RecX, a regulatory protein from Spirochaetales, poses a mixed chemical problem at this site: leucines and phenylalanines lie among arginines, lysines and acidic groups. A binder must cover greasy surface while accommodating the charges around it.

The target sequence is: MYSGEPAGSSTTMTVTSVKPGADADLLKIGLSDGSLFFIRLSYLPQTIKGRVSLYISHSSCSNLDLTDEDYRSLSFASECVRVERKALQLINRAEQTRLGLMQKLLHKQYSEQTVKIVLDRLEALLFVDDKRFAKAWIQSRLRHSGSKSASQLVYGLLKRGVDSRIATVLVRELYPPELEKKAIQQFIEKKHLLLDHLTPFELKQILLKAQFSKRAILLYLEDR

The starting design, a 64-residue minibinder, is: MSLKKILEEIYEQYEYMLKRLKKSADDDEDSPEEIKILIRRFRFLLEFYMMDLEEFLESDDSDD

All structures and binding effects here come from a prediction model, not the laboratory. Each round modifies the parent, the best design so far. Substitutions are always in the binder, and their contact partners belong to RecX.

## Round 1: Positions 22, 37, 44 and 55

K22->S, I37->T, F44->L and E55->K come together. In the parent, K22 hydrogen-bonds to the backbone of RecX A22, I37 touches target L126 and F127, F44 lies against target R40, L88, L125 and F127, and E55 meets target F38. The variant ranks worse, with no reliable placement on RecX. Reduced hydrophobic coverage may contribute, but no substitution can be singled out.

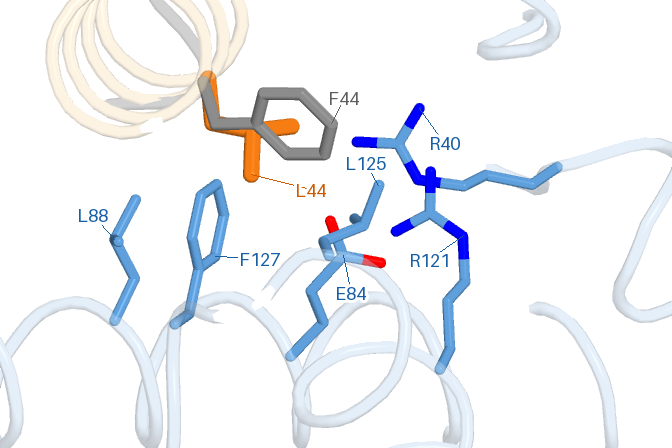
F44->L near RecX L88, L125 and F127, with the old side chain gray, the new one orange and target residues blue. Only one of the repeated predictions is pictured each time, with dashes for its possible hydrogen bonds; the discussion ignores those that don't recur across predictions.

## Round 2: Positions 37, 41, 49 and 52

Next come I37->L, R41->I, Y49->D and D52->L. I37 rests on target L126 and F127, and R41 on target I91 and F127; Y49 grazes target R85, with which D52 forms a salt bridge. Predicted binding is stronger, and this becomes the parent.

L37 now meets RecX F127 and R132, and I41 meets RecX N92 and F127. D49 takes over the salt bridge, while L52 covers target F38. The binder's first helix also gains contacts through E9 and Q13. Charge and grease seem better matched to the surface, though the credit belongs to the set.

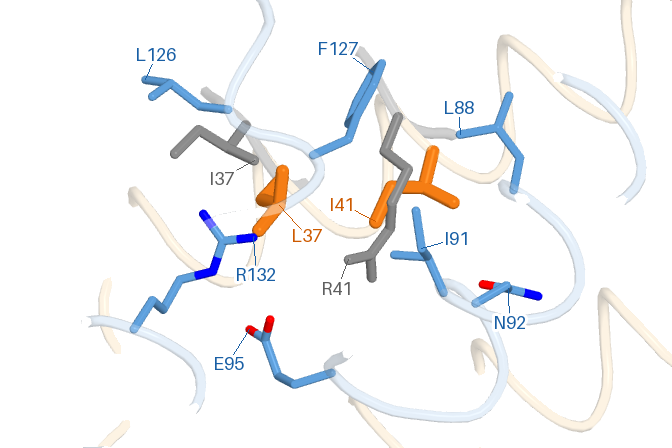
R41->I and I37->L beside RecX I91, N92, F127 and R132.

## Round 3: Position 44

F44->E replaces the ring lying against target R40, L88, L125 and F127. The change is predicted to be very harmful. E44 forms a salt bridge with RecX R40 but approaches the acidic RecX D23 and E84. One ion pair probably cannot repay that repulsion and the loss of hydrophobic cover.

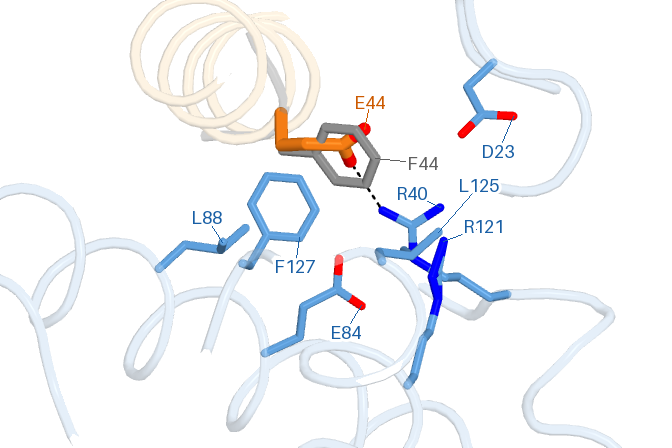
F44->E among RecX D23, R40, E84, L88 and F127.

## Round 4: Position 45

L45->F enlarges a residue touching target R85, L88, Q89 and N92. It is expected to hurt. The ring keeps all but RecX R85, and binder R20 leaves target A94, suggesting that the bulk fits less well against this helix.

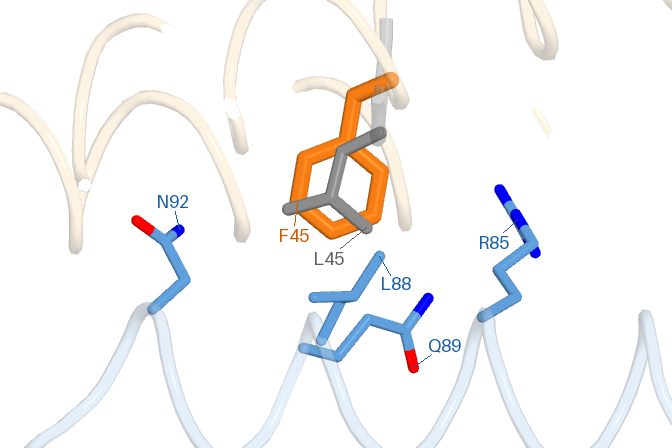
L45->F against RecX R85, L88, Q89 and N92.

## Round 5: Positions 11, 47, 48 and 54

This round combines Y11->E, E47->A, F48->I and E54->A. Y11 has no lasting contact, E47 touches target D23 and L26, F48 meets target L26, F38, V81 and R85, and E54 pairs with target K19. Predicted affinity is much lower. The binder sits differently, with none of the four new residues holding a contact; individual effects cannot be separated.

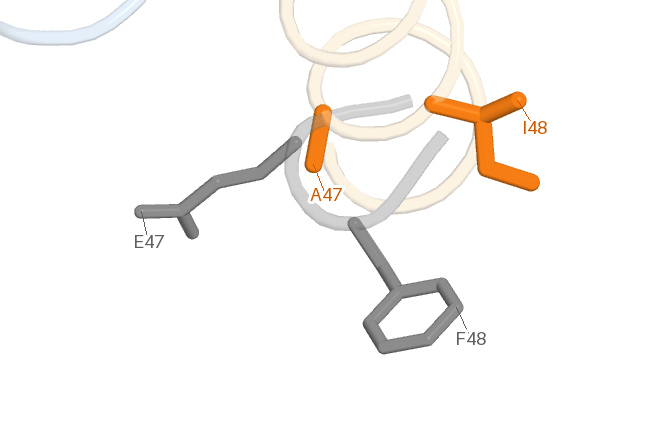
F48->I and E47->A, with the old binder overlaid on the new pose and no target residue near enough to draw.

## Round 6: Position 17

M17->F alters a residue that only brushes target N92. The design ranks better and becomes the parent. F17 also just brushes RecX N92, and binder Y16 stops packing there, so the contacts do not explain the gain.

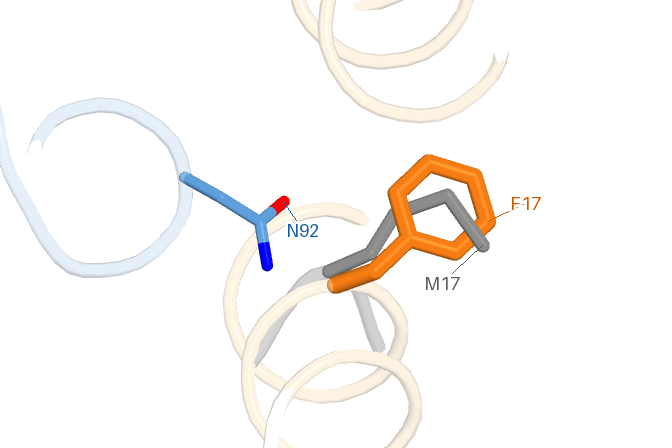
M17->F near RecX N92.

## Round 7: Position 16

Y16->D removes a tyrosine that lies against and hydrogen-bonds to target R93. Predicted binding is far weaker. Although aspartate can pair with arginine, D16 finds no stable partner, and binder E9 and Q13 lose contacts too. The tyrosine's reach and flat face probably help hold the first helix on RecX.

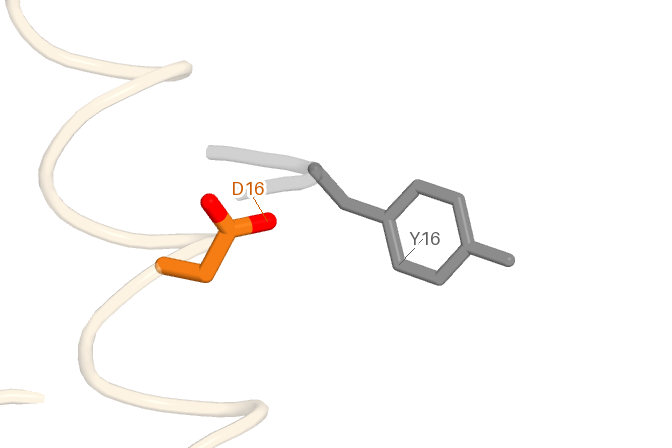
Y16->D, with the old binder superimposed on the new pose and no target residue in drawing range.

## Round 8: Position 20

R20->L replaces an arginine that touches target A94 and hydrogen-bonds to the backbone of target I91 and N92. This is expected to hurt badly. L20 holds no contact, and binder E9 and Q13 again lose theirs with RecX R85 and Q89. Leucine cannot donate side-chain hydrogen bonds, which likely costs the helix an anchor.

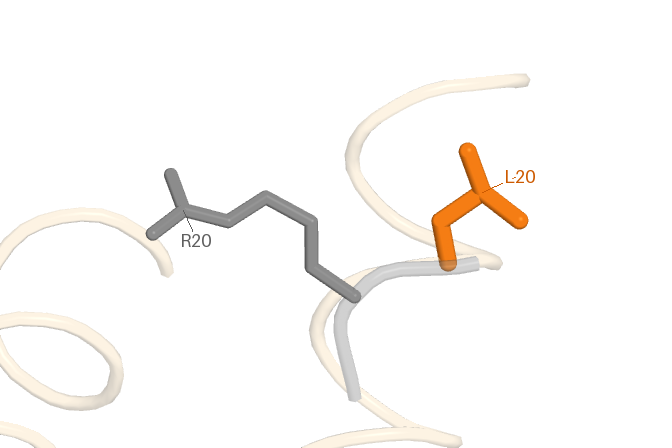
R20->L, with the old binder overlaid on the new pose and no target residue close enough to show.

## Round 9: Position 55

E55->H changes a glutamate that pairs with target K28 and touches target L36. It is predicted to be harmless, but brings no gain, so the parent stays. H55 lies against RecX L36 and F38; the salt bridge appears dispensable.

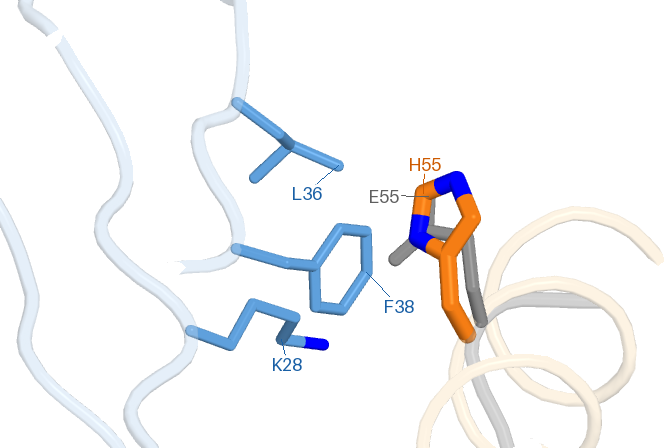
E55->H beside RecX K28, L36 and F38.

## Round 10: Position 45

L45->A trims the leucine resting on target L88 and Q89. The variant ranks far worse and has no dependable binding pose. Alanine probably leaves a gap; since phenylalanine also ranks worse, leucine's size seems to suit this spot.

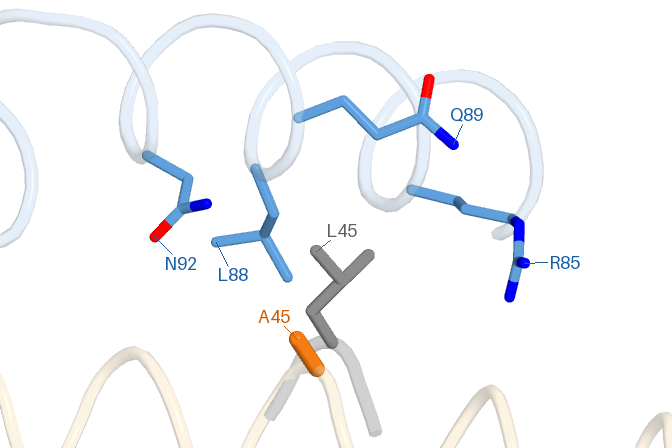
L45->A near RecX R85, L88, Q89 and N92.

## Round 11: Positions 16, 26, 44 and 47

Y16->D returns with D26->E, F44->N and E47->A. Y16 contacts target R93, D26 has no regular partner, F44 covers target L125 and F127, and E47 meets target A22, D23 and L26. Predicted affinity is much lower.

D16 and E26 hold no contacts, and A47 only skims RecX. N44 hydrogen-bonds to target R40 and touches target L88, but leaves the ring's two partners. Y16->D is already very harmful alone in the predictions, so the others' share is unclear.

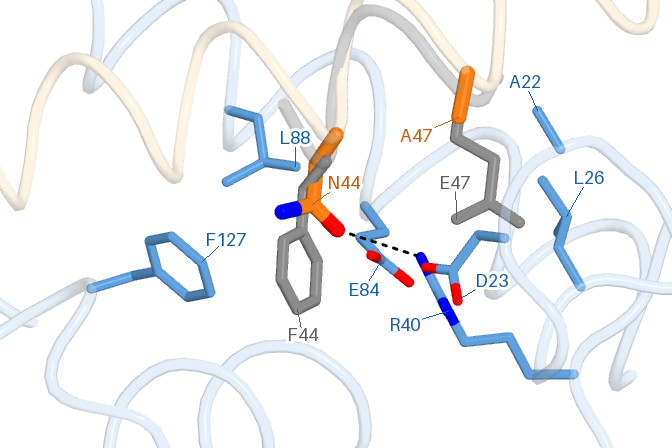
F44->N and E47->A near RecX D23, L26, R40 and L88.

## Round 12: Positions 37, 42, 45 and 49

The substitutions are L37->A, F42->M, L45->F and D49->N. L37 touches target F127 and R132, F42 grazes target N92, L45 meets target L88 and Q89, and D49 pairs with target R85. Together they are predicted to be very harmful, and no trustworthy pose emerges. Lost packing and a neutralized charge may compound the cost of L45->F seen earlier.

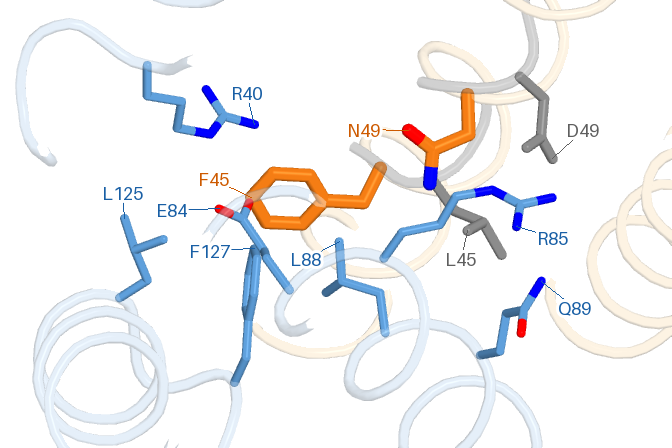
L45->F and D49->N near RecX R85, L88 and Q89, with the variant overlaid on the earlier design's pose.

## Round 13: Position 41

I41->W puts a large ring where isoleucine meets target I91, N92 and F127. Predicted binding is much weaker. W41 reaches RecX I91, F127 and R132, while binder L37 loses RecX R132 and binder Q13 and R20 lose hydrogen bonds to RecX N92. The ring probably crowds its neighbors.

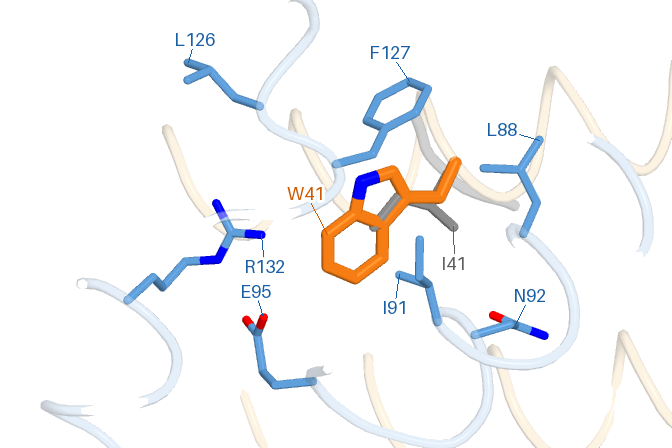
I41->W among RecX I91, N92, F127 and R132.

## Round 14: Position 55

E55->R reverses the charge of the residue contacting target K28 and L36. Predicted affinity is essentially unchanged, and the parent is kept. R55 merely grazes RecX F38, again suggesting that little depends on the salt bridge.

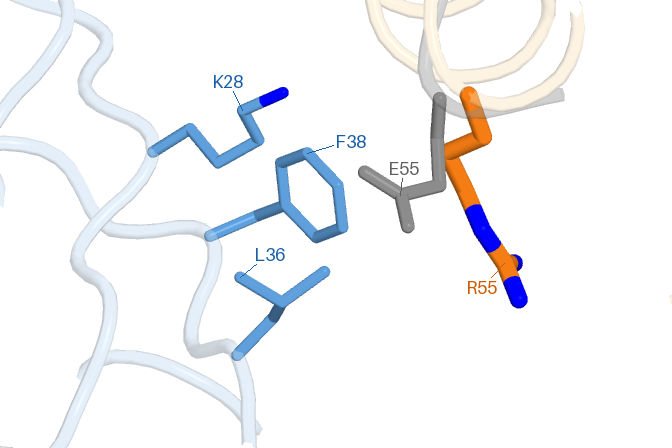
E55->R near RecX K28, L36 and F38.

## Round 15: Position 48

F48->I now comes alone, replacing a ring that touches target L26, R40, V81, E84, R85 and L88. It is predicted to be helpful and is carried forward.

I48 keeps only RecX V81, E84 and R85. Binder M1 gains target R85, and binder E47 trades its packing on target D23 and L26 for target A22. A compact side chain may seat more easily, though the contacts do not settle this. The loss in round 5 evidently involves the accompanying substitutions.

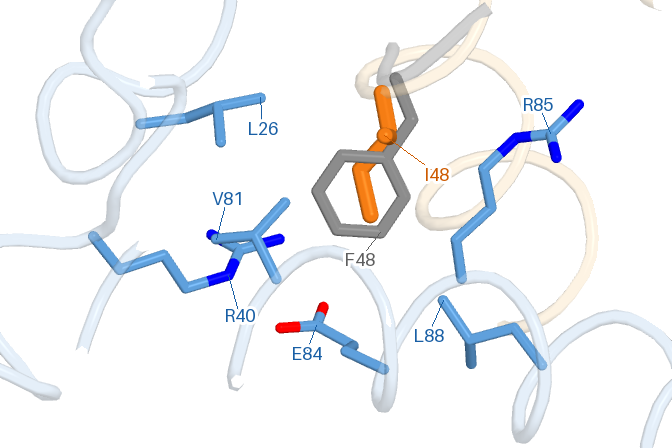
F48->I beside RecX L26, V81, E84, R85 and L88.

## Round 16: Position 42

F42->Y adds a hydroxyl to a ring just reaching target N92. The design ranks worse. It adopts another pose, with Y42 hydrogen-bonding to RecX R40, E84 and R121 and touching RecX L88 and F127. Y42 thus takes over binder F44's neighborhood, apparently a poorer arrangement despite the new bonds.

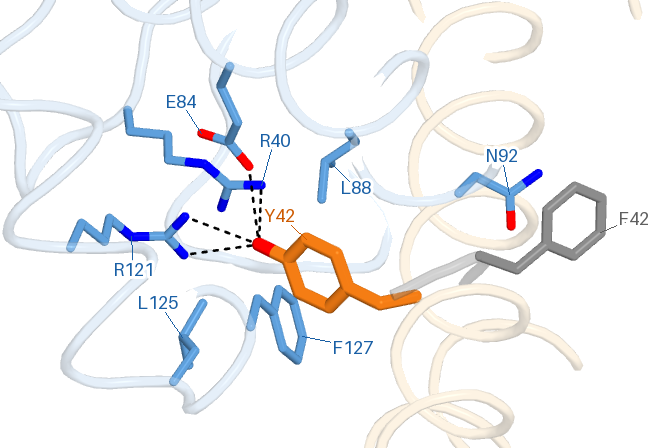
F42->Y near RecX R40, E84, L88, R121 and F127.

## Round 17: Position 55

E55->H is tried on the current parent, where E55 still pairs with target K28 and touches target L36. It ranks about level and is not kept. H55 again rests on RecX L36 and F38, consistent with a tolerant position.

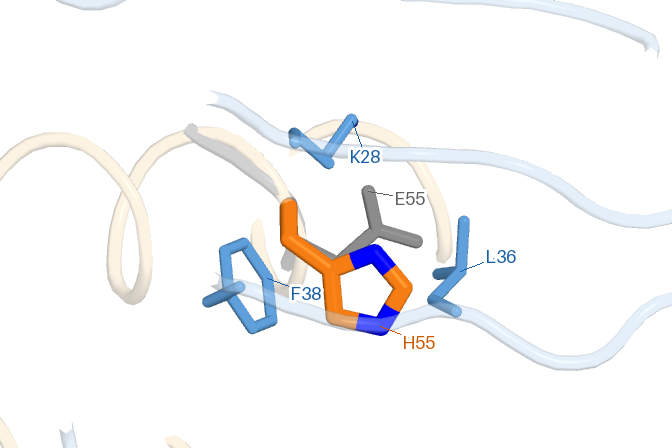
E55->H next to RecX K28, L36 and F38.

## What the predictions favor

The best design comes from round 15 and carries M17->F, I37->L, R41->I, F48->I, Y49->D and D52->L. It ranks far better than the start, with a confidently predicted interface.

Its sequence is: MSLKKILEEIYEQYEYFLKRLKKSADDDEDSPEEIKLLIRIFRFLLEIDMMLLEEFLESDDSDD

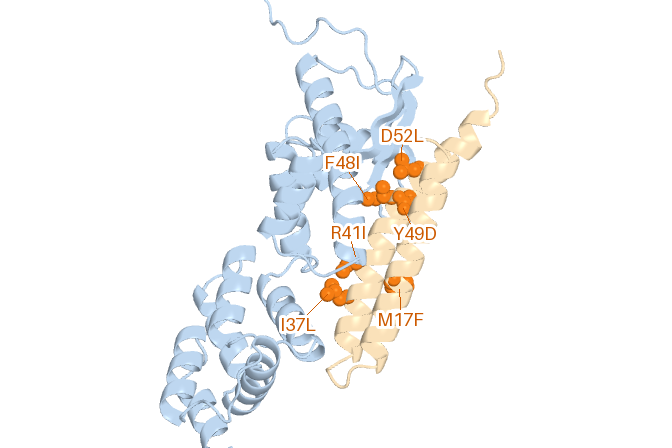
The final complex, with RecX pale blue, the binder pale orange and side chains that differ from the start as orange spheres.

The predictions favor a well-fitted hydrophobic face on the binder's second helix: F44 over RecX L88, L125 and F127, flanked by medium-sized aliphatic residues at 41, 45 and 48. L37, L52 and the D49 salt bridge to RecX R85 belong to the favored design, though none is tested alone. On the first helix, the predictions favor Y16 against RecX R93 and R20 donating hydrogen bonds to the target backbone. F17 is preferred for unclear reasons, and position 55 tolerates histidine or arginine.

The changes to avoid are an acid at 44 or 16, leucine at 20, large rings at 41 or 45, alanine at 45, and tyrosine at 42.